# An antibody Fv against the CapF C-terminal domain

The target is a bacterial capsular polysaccharide assembling protein CapF C-terminal domain-containing protein.

Target sequence: MSEKIIIEELPVTDLFLRRKRLIQERGVLALIEDGFSMRHLGYFSLKKGPDFFRGGHFHEKKIERFYIISGRLRVEFVDLETATRGEVEVREGMCVAIHPNCAHRFSAEEDGQVIEYYDSDYDPDDDKRYDFPR

Starting Fv, numbered sequentially along each chain: VH: EVQLQESGPSLVKPSQTLSLTCSVTGVSITDEQLNWIRKFPGNKFEYMGYIQSNGVYYYNPSLKSRISFTRDTSKNQFYLKLNSVTTEDTATYYCAIDKKQIWGAGTTVTVSS VL: DVVMTQSPVSLPVSLGDQASISCRSSQSPLNKKAGTTLHWFLQKPGQSPKLLIYKVSNRASGVPDRFSGSGSGTDFTFKISRVEAEDLGVYFCFQRSLTSDTFGGGTKLEIK

Folding the sequences together gives this model.
């Protein structure tokens, strides 16, 4: 079993939790991280389409983290350490962590918005191309 | 002792959906990678794919448009659905778990008018 | 996909003979981290397949030492040093690589 992709659905609750979602008539509040040493923060959107992807790469050092603001996305992956191939669906309210030596690529089943973050400075040498089959 | 048992229809008509159940005893499927494999007439095996407890799955690209796997941990079962079958889908279908490489005995499905 | 070519298709033997079965892959299933995921299974009539050898040369738990596996690159061999009646059935290899999971065509081990 691959342990390179860790998925957590943030609890929807009125309880005082450091990481949670509130879904209210006025909208959603998401407390995504608390106390995380965030050195890189990014955002991307991804439209549904047969050729629309984000990623196609892997990292040797960093754990890349994502929060799904909206939509329903598919993450294709290859664990380069076990040769395990797979896919997983991620949707609104989920946090995703992708560990090193796991090639990955996002596509959308429903148009999505995603926050991307990690706890190290950007390192252009820690971004390796991986060509997924079409 | 861990045991897997496939069940479902033995005859399915072309264009219909094939639905199979794998019932597992002796181990919880919660922590297992759950696989489907089929054997065609003539002893040719095809790996169909897997599903894991965390929602991760893999489908063989040759089947990807027609296949889905699901599971029910409360019943300790997992399921295969194969849409739009043809006579080429006639096979013995096996479920398996990766841990210790344990397979079920298989269930034979014939696709015929 | 990695194509596994298994030979012979049928292997008639007398009890006590040595048996040798070959699998050849169209490209190496070697992975830098996981090694070579090439397995050998036996399916006896009316039974589920059973794992005999994993990762080329490792015997599964409870498998007698008369069974062995070897090979590297694209060429892999499974051997039985002294065939017993309980060994009859269909043997097949399986590989997992970064690109595909595929089986060999099978070898029926049967009495002359």

All structures and mutation effects here come from computation, not from experiment.

## CDR-L3 and CDR-H2 around target Arg85

The first candidate carries light-chain S97T in CDR-L3, where the serine backbone hydrogen-bonds to target Arg85. The mutation is predicted to be strongly deleterious, and no reliable binding mode emerges. Threonine can make the same backbone bond, so the contacts do not explain the result.

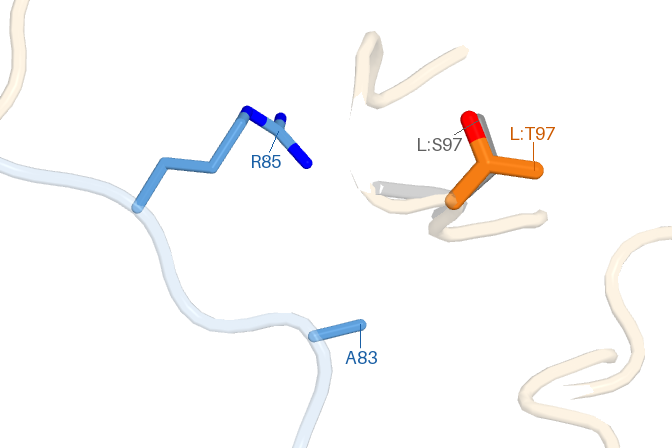
Light-chain S97T near target Ala83 and Arg85, with the old side chain in gray, the new one in orange and target residues in blue. The close-ups each come from a single predicted structure, whose polar contacts are dashed; the discussion ignores those that don't recur across predictions.

Heavy-chain Y50R replaces a CDR-H2 tyrosine that lies against target Thr84 and hydrogen-bonds to the backbone of Arg85. The modelled interface deteriorates sharply, leaving the Fv's position uncertain. A flexible cation is probably a poor substitute for a ring that both covers the surface and holds a hydroxyl in place.

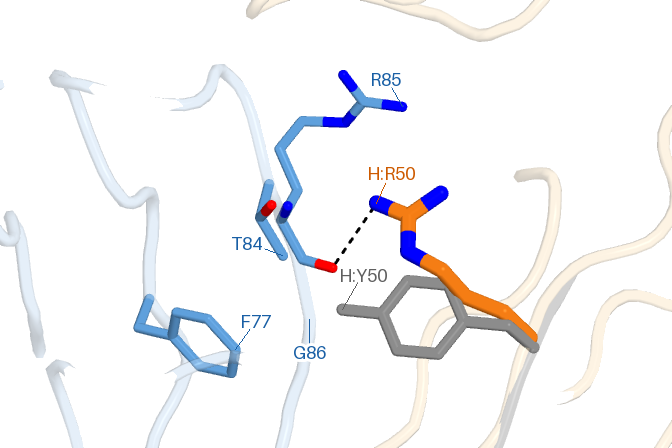
Heavy-chain Y50R with target Phe77, Thr84, Arg85 and Gly86.

Heavy-chain G55R is paired with light-chain D101I. Gly55 only grazes target Glu87 and Val88, while Asp101 forms a salt bridge with target Arg85. The pair is predicted to be highly deleterious, with no dependable docking. Isoleucine cannot keep the salt bridge, and arginine may strain or crowd CDR-H2.

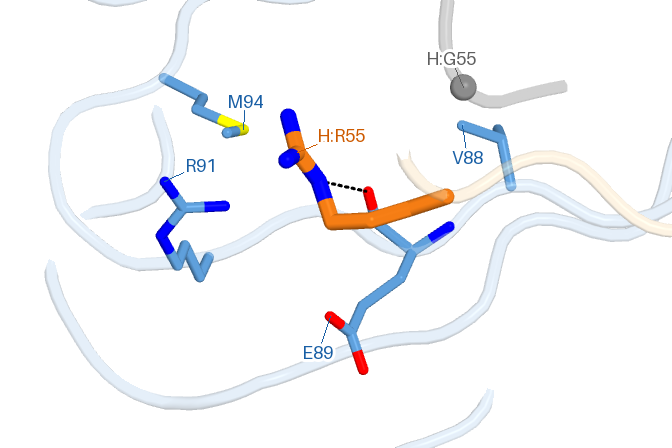
Heavy-chain G55R with target Val88, Glu89, Arg91 and Met94.

The same two residues next change through heavy-chain G55V and light-chain D101Y. Again the modelled interface deteriorates severely and the complex is poorly defined. Both candidates remove a flexible glycine and the charge partner of target Arg85, so either loss could be responsible.

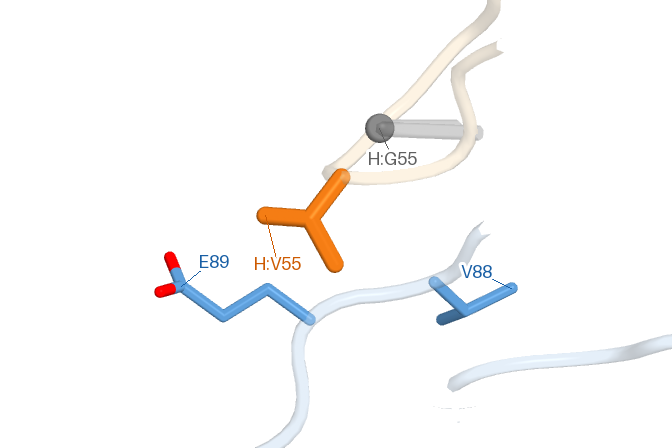
Heavy-chain G55V beside target Val88 and Glu89.

Heavy-chain Y58N removes a ring resting on target Arg85 and Gly86, and light-chain S100D alters a serine that just brushes Arg85. The predicted effect is deleterious, and the placement of the Fv is unclear. An extra acid near arginine looks reasonable, but may not make up for losing a flat aromatic cover over the strand.

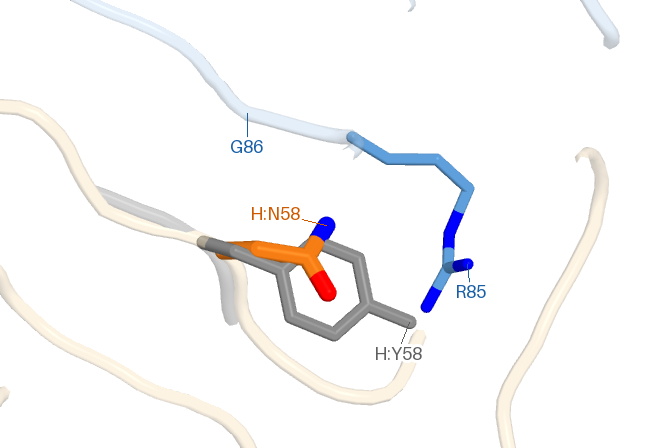
Heavy-chain Y58N over target Arg85 and Gly86.

Heavy-chain Y58R replaces that ring again, together with light-chain S97I at the residue whose backbone binds target Arg85. This candidate is predicted to be strongly deleterious and yields no convincing complex. The new arginine might repel Arg85, though the bulky isoleucine could also contribute.

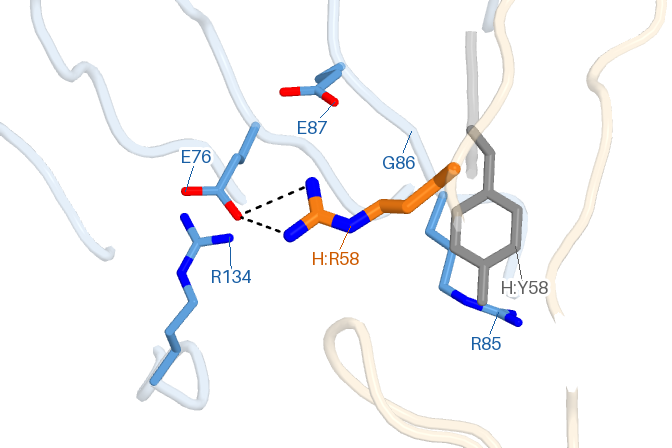
Heavy-chain Y58R with target Glu76, Arg85, Gly86, Glu87 and Arg134.

Heavy-chain Y57Q comes with light-chain R96I. Tyr57 pairs backbone to backbone with target Glu87, packs against it and makes a further hydrogen bond to it, while Arg96 sits close to the like charge of target Arg85. The modelled interface deteriorates greatly, with no settled orientation. Any relief from repulsion may be outweighed by losing the ring or the arginine's own packing.

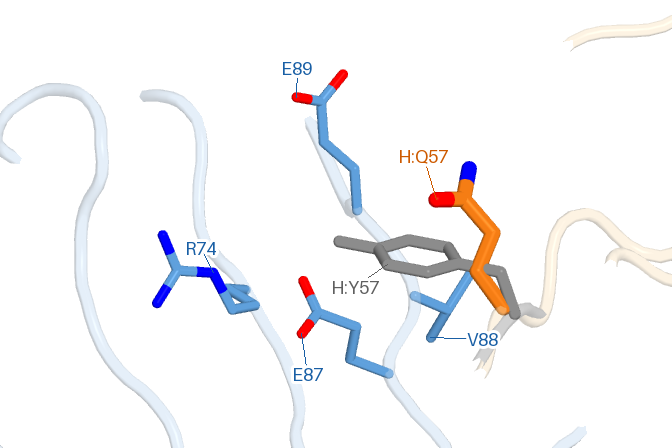
Heavy-chain Y57Q with target Arg74, Glu87, Val88 and Glu89.

In the next candidate, heavy-chain S53A changes a residue in faint contact with target Met1, and light-chain D101S removes the acid paired with target Arg85. The combination is predicted to be very deleterious, and docking is unreliable. Every replacement of Asp101 has fared badly, which suggests that the salt bridge matters, although each came with another mutation.

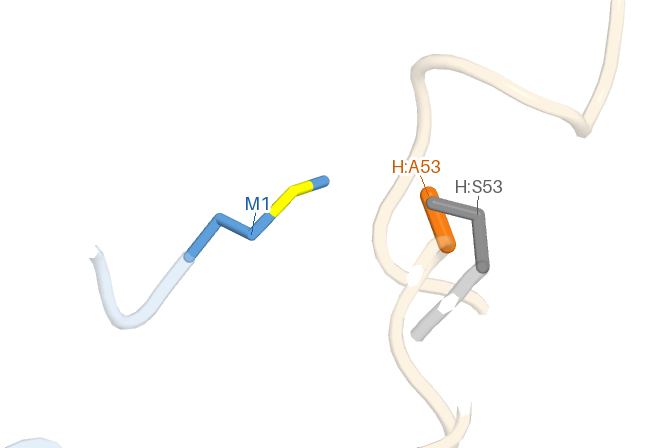
Heavy-chain S53A near target Met1.

Light-chain R96E reverses the charge beside target Arg85, while light-chain S100N enlarges the serine at its edge. Together they are predicted to be neutral, so the starting Fv remains the parent sequence. Glu96 finds no lasting partner, and Asn100 still only skims Arg85. Heavy-chain Tyr58 loses contact with target Gly86, and light-chain Asn31 and Ala34 lose hydrogen bonds to the backbones of target Leu80 and Glu81. These losses may offset the reduced repulsion.

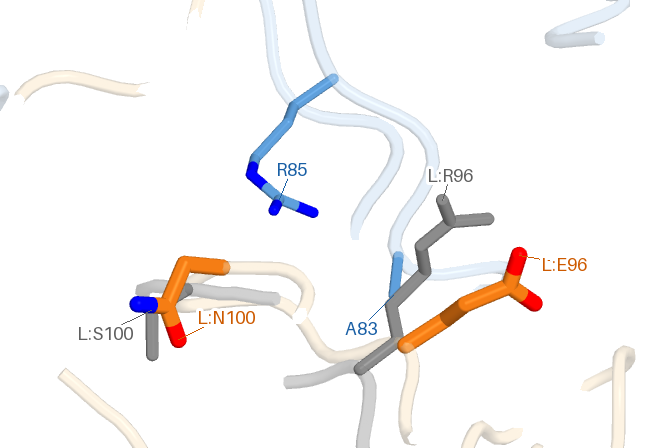
Light-chain R96E and S100N with target Ala83 and Arg85.

## The hydrophobic patch and target Glu87

Heavy-chain V56Y enlarges a residue nestled against target Phe77 and Val88, and light-chain S100P replaces the serine bordering target Arg85. The modelled interface deteriorates, and no trustworthy arrangement is found. Tyrosine may be too large for the patch, or proline may distort CDR-L3.

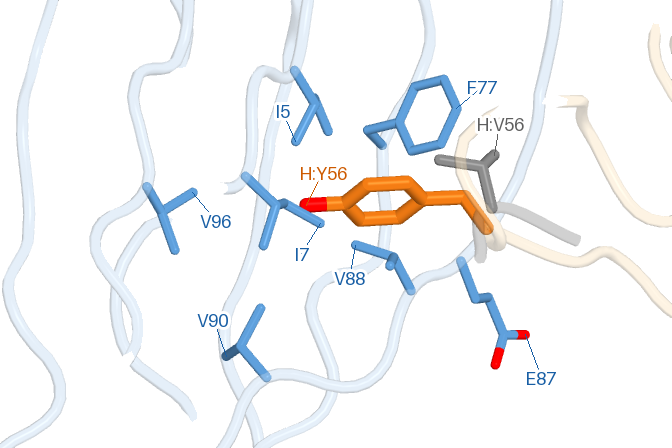
Heavy-chain V56Y laid onto the parent's pose, among target Ile5, Ile7, Phe77, Glu87, Val88, Val90 and Val96.

Heavy-chain Y57F takes the hydroxyl off the ring lying against target Glu87, and light-chain S97T revisits the residue whose backbone binds target Arg85. This pair is predicted to be beneficial and becomes the parent sequence. Phe57 keeps the backbone pairing and packing, giving up only the additional hydrogen bond, and Thr97 keeps its backbone bond. Light-chain Lys33, Ala34 and Arg96 gain packing against target Asn101, Glu81 and Ala83, respectively. Since S97T alone was strongly unfavorable, Y57F makes the difference in this background, perhaps by letting the Fv settle differently.

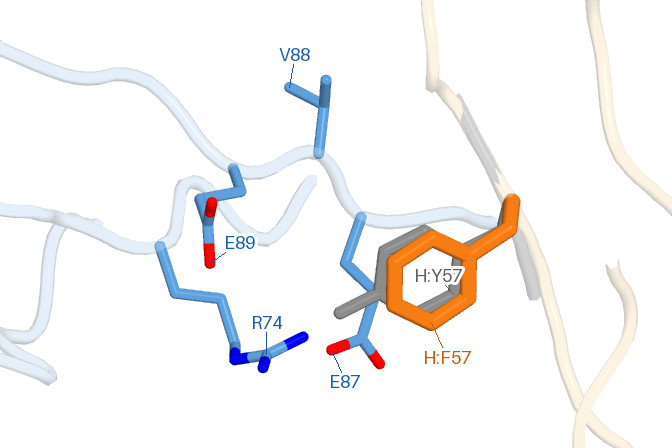
Heavy-chain Y57F with target Arg74, Glu87, Val88 and Glu89.

## The target's N-terminus, Thr84 and the Leu80 loop

Heavy-chain Q52N shortens a glutamine that, in the new parent, touches target Met1 and Ser2 and hydrogen-bonds to the Ser2 backbone. By itself it is predicted to be strongly deleterious, with no well-defined complex. The shorter amide probably cannot reach Ser2.

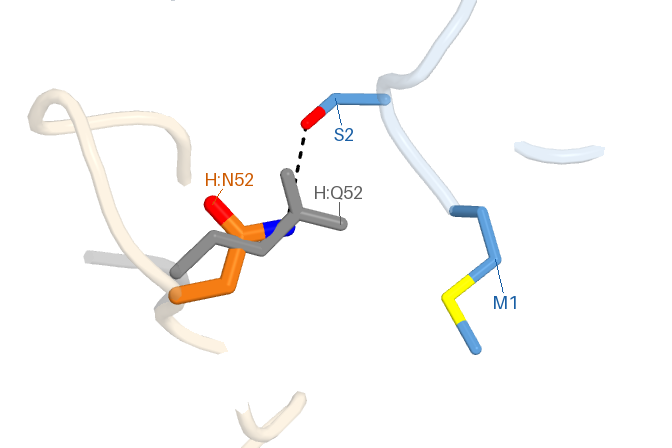
Heavy-chain Q52N beside target Met1 and Ser2.

Heavy-chain Y50D puts a small acid in place of the tyrosine that covers target Thr84 and binds the Arg85 backbone. The modelled interface deteriorates drastically, and the Fv has no secure position. With both charges faring badly here, the ring and its hydroxyl are probably what this site needs.

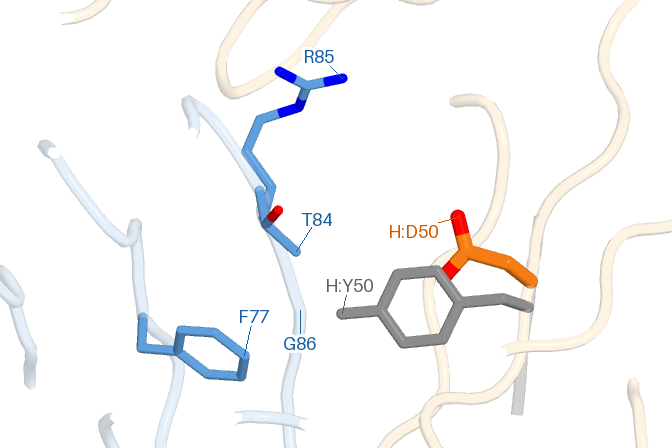
Heavy-chain Y50D laid onto the parent's pose, with target Phe77, Thr84, Arg85 and Gly86.

Heavy-chain Q52N, at the contact with target Met1 and Ser2, is now combined with light-chain N31Q, whose asparagine only brushes target Leu80 in the parent. The modelled interface improves, and both mutations are carried forward. Asn52 touches only Met1, and Gln31 has no persistent contact. However, light-chain Lys33 gains a salt bridge to target Glu60 and packing against Leu80, while light-chain Ala34 shifts its backbone hydrogen bond from target Glu81 to Leu80. N31Q thus appears to act indirectly, repositioning CDR-L1 enough to outweigh the lost Ser2 bond.

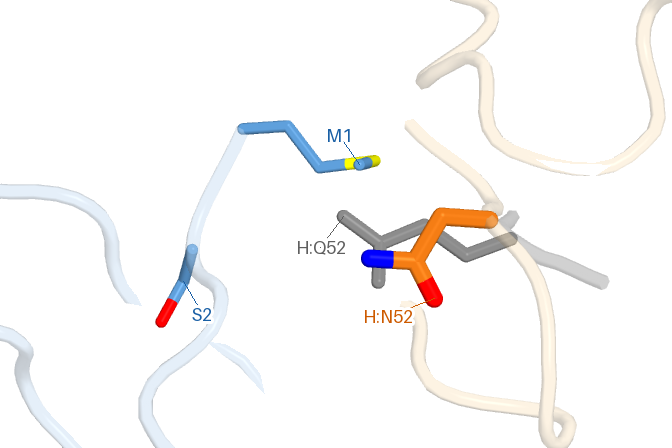
Heavy-chain Q52N with target Met1 and Ser2.

Heavy-chain F57Y restores the hydroxyl on the ring against target Glu87. It is joined by light-chain A34V, at an alanine that binds the backbone of target Leu80 and nestles against Glu81 and Thr82. The predicted effect is strongly deleterious. Tyr57 regains its extra hydrogen bond and light-chain Gln31 reaches target Ala83, but Val34 retains only the Thr82 contact. Light-chain Lys33 also loses target Glu60, Leu80 and Asn101. Branched valine plausibly pushes CDR-L1 away, though the restored tyrosine may share responsibility.

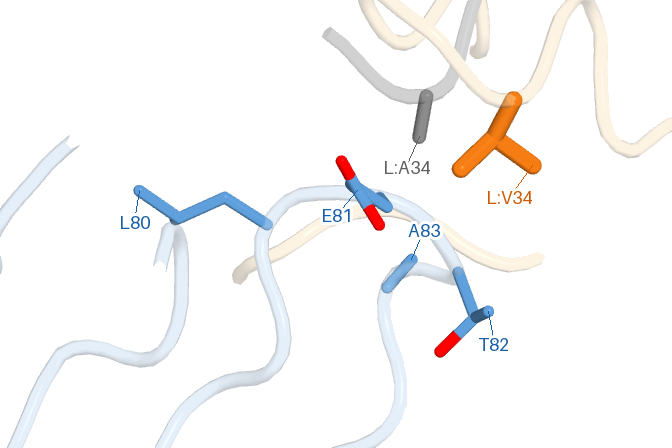
Light-chain A34V with target Leu80, Glu81, Thr82 and Ala83.

## CDR-H3 and CDR-H2

Heavy-chain D98E lengthens a CDR-H3 acid that has no consistent contact with the target. The mutation is predicted to be beneficial and joins the parent sequence. Glu98 has no regular target partner either, so direct contacts do not account for the gain.

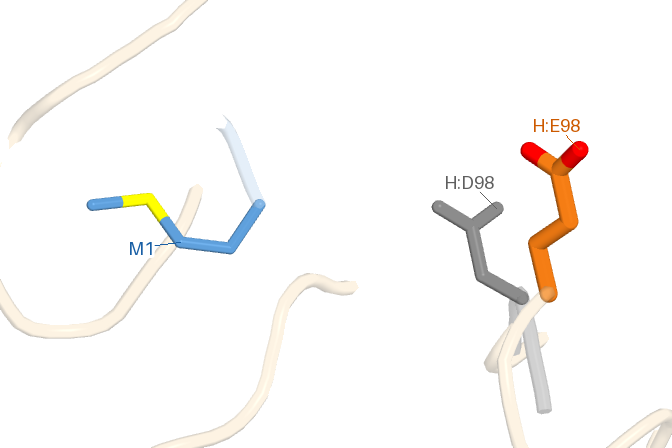
Heavy-chain D98E with target Met1.

Heavy-chain V56P changes the valine against target Phe77 and Val88. Alongside it, heavy-chain Y58F trims the tyrosine that covers target Arg85 and Gly86 and, in this parent, hydrogen-bonds to Arg85. The modelled interface improves, and both are kept. Pro56 and Phe58 preserve the packing, without that hydrogen bond. Light-chain Lys33 gains contact with the target's own Phe58, while light-chain Thr97 loses its backbone bond to Arg85. Proline may stiffen CDR-H2 while phenylalanine keeps the flat cover, but their contributions cannot be separated.

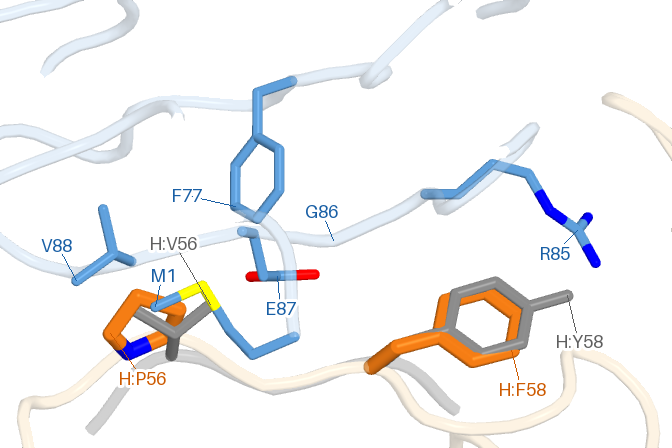
Heavy-chain V56P and Y58F with target Met1, Phe77, Arg85, Gly86, Glu87 and Val88.

## The whole complex

The best design carries heavy-chain Q52N, V56P, Y57F, Y58F and D98E, plus light-chain N31Q and S97T. Its interface is confidently modelled and predicted to be far better than that of the starting Fv.

Final sequence: VH: EVQLQESGPSLVKPSQTLSLTCSVTGVSITDEQLNWIRKFPGNKFEYMGYINSNGPFFYNPSLKSRISFTRDTSKNQFYLKLNSVTTEDTATYYCAIEKKQIWGAGTTVTVSS VL: DVVMTQSPVSLPVSLGDQASISCRSSQSPLQKKAGTTLHWFLQKPGQSPKLLIYKVSNRASGVPDRFSGSGSGTDFTFKISRVEAEDLGVYFCFQRTLTSDTFGGGTKLEIK

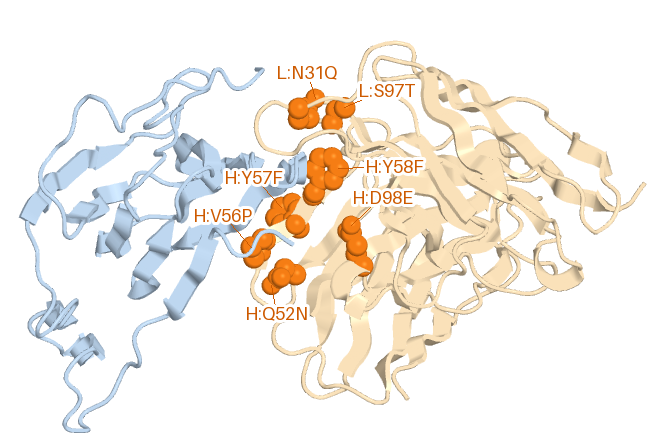
The final complex, with the target in pale blue, the binder in pale orange and side chains that differ from the start as orange spheres.

## What the target wants from a binder

The predictions favor a binder built around the target strand from Ala83 to Val88. Target Arg85 is central, taking a salt bridge from light-chain Asp101 and hydrogen bonds from the backbones of light-chain Leu98 and Thr99. Leu98 also supplies hydrophobic packing against target Val78, Leu80 and Ala83.

On the heavy chain, the models favor tyrosine at 50 against target Thr84 and the Arg85 backbone, and a compact nonpolar residue at 56 against Phe77 and Val88. They favor aromatic rings at 57 and 58, where hydroxyls appear dispensable, with the backbone of 57 paired to target Glu87.

At the edges, the preferred arrangement has a small light-chain residue 34 against the target's Leu80 loop, light-chain Lys33 reaching target Glu60, and heavy-chain Lys99 paired with target Glu3.

The predictions argue against a charge at heavy-chain 50. More tentatively, because these mutations came in pairs, they disfavor losing light-chain Asp101, replacing heavy-chain Gly55 or the rings at 57 and 58 with the nonaromatic residues tried, and adding bulk at heavy-chain 56 or light-chain 34. Context matters too: light-chain S97T and heavy-chain Q52N are each predicted to be strongly deleterious alone, yet each belongs to a beneficial pair.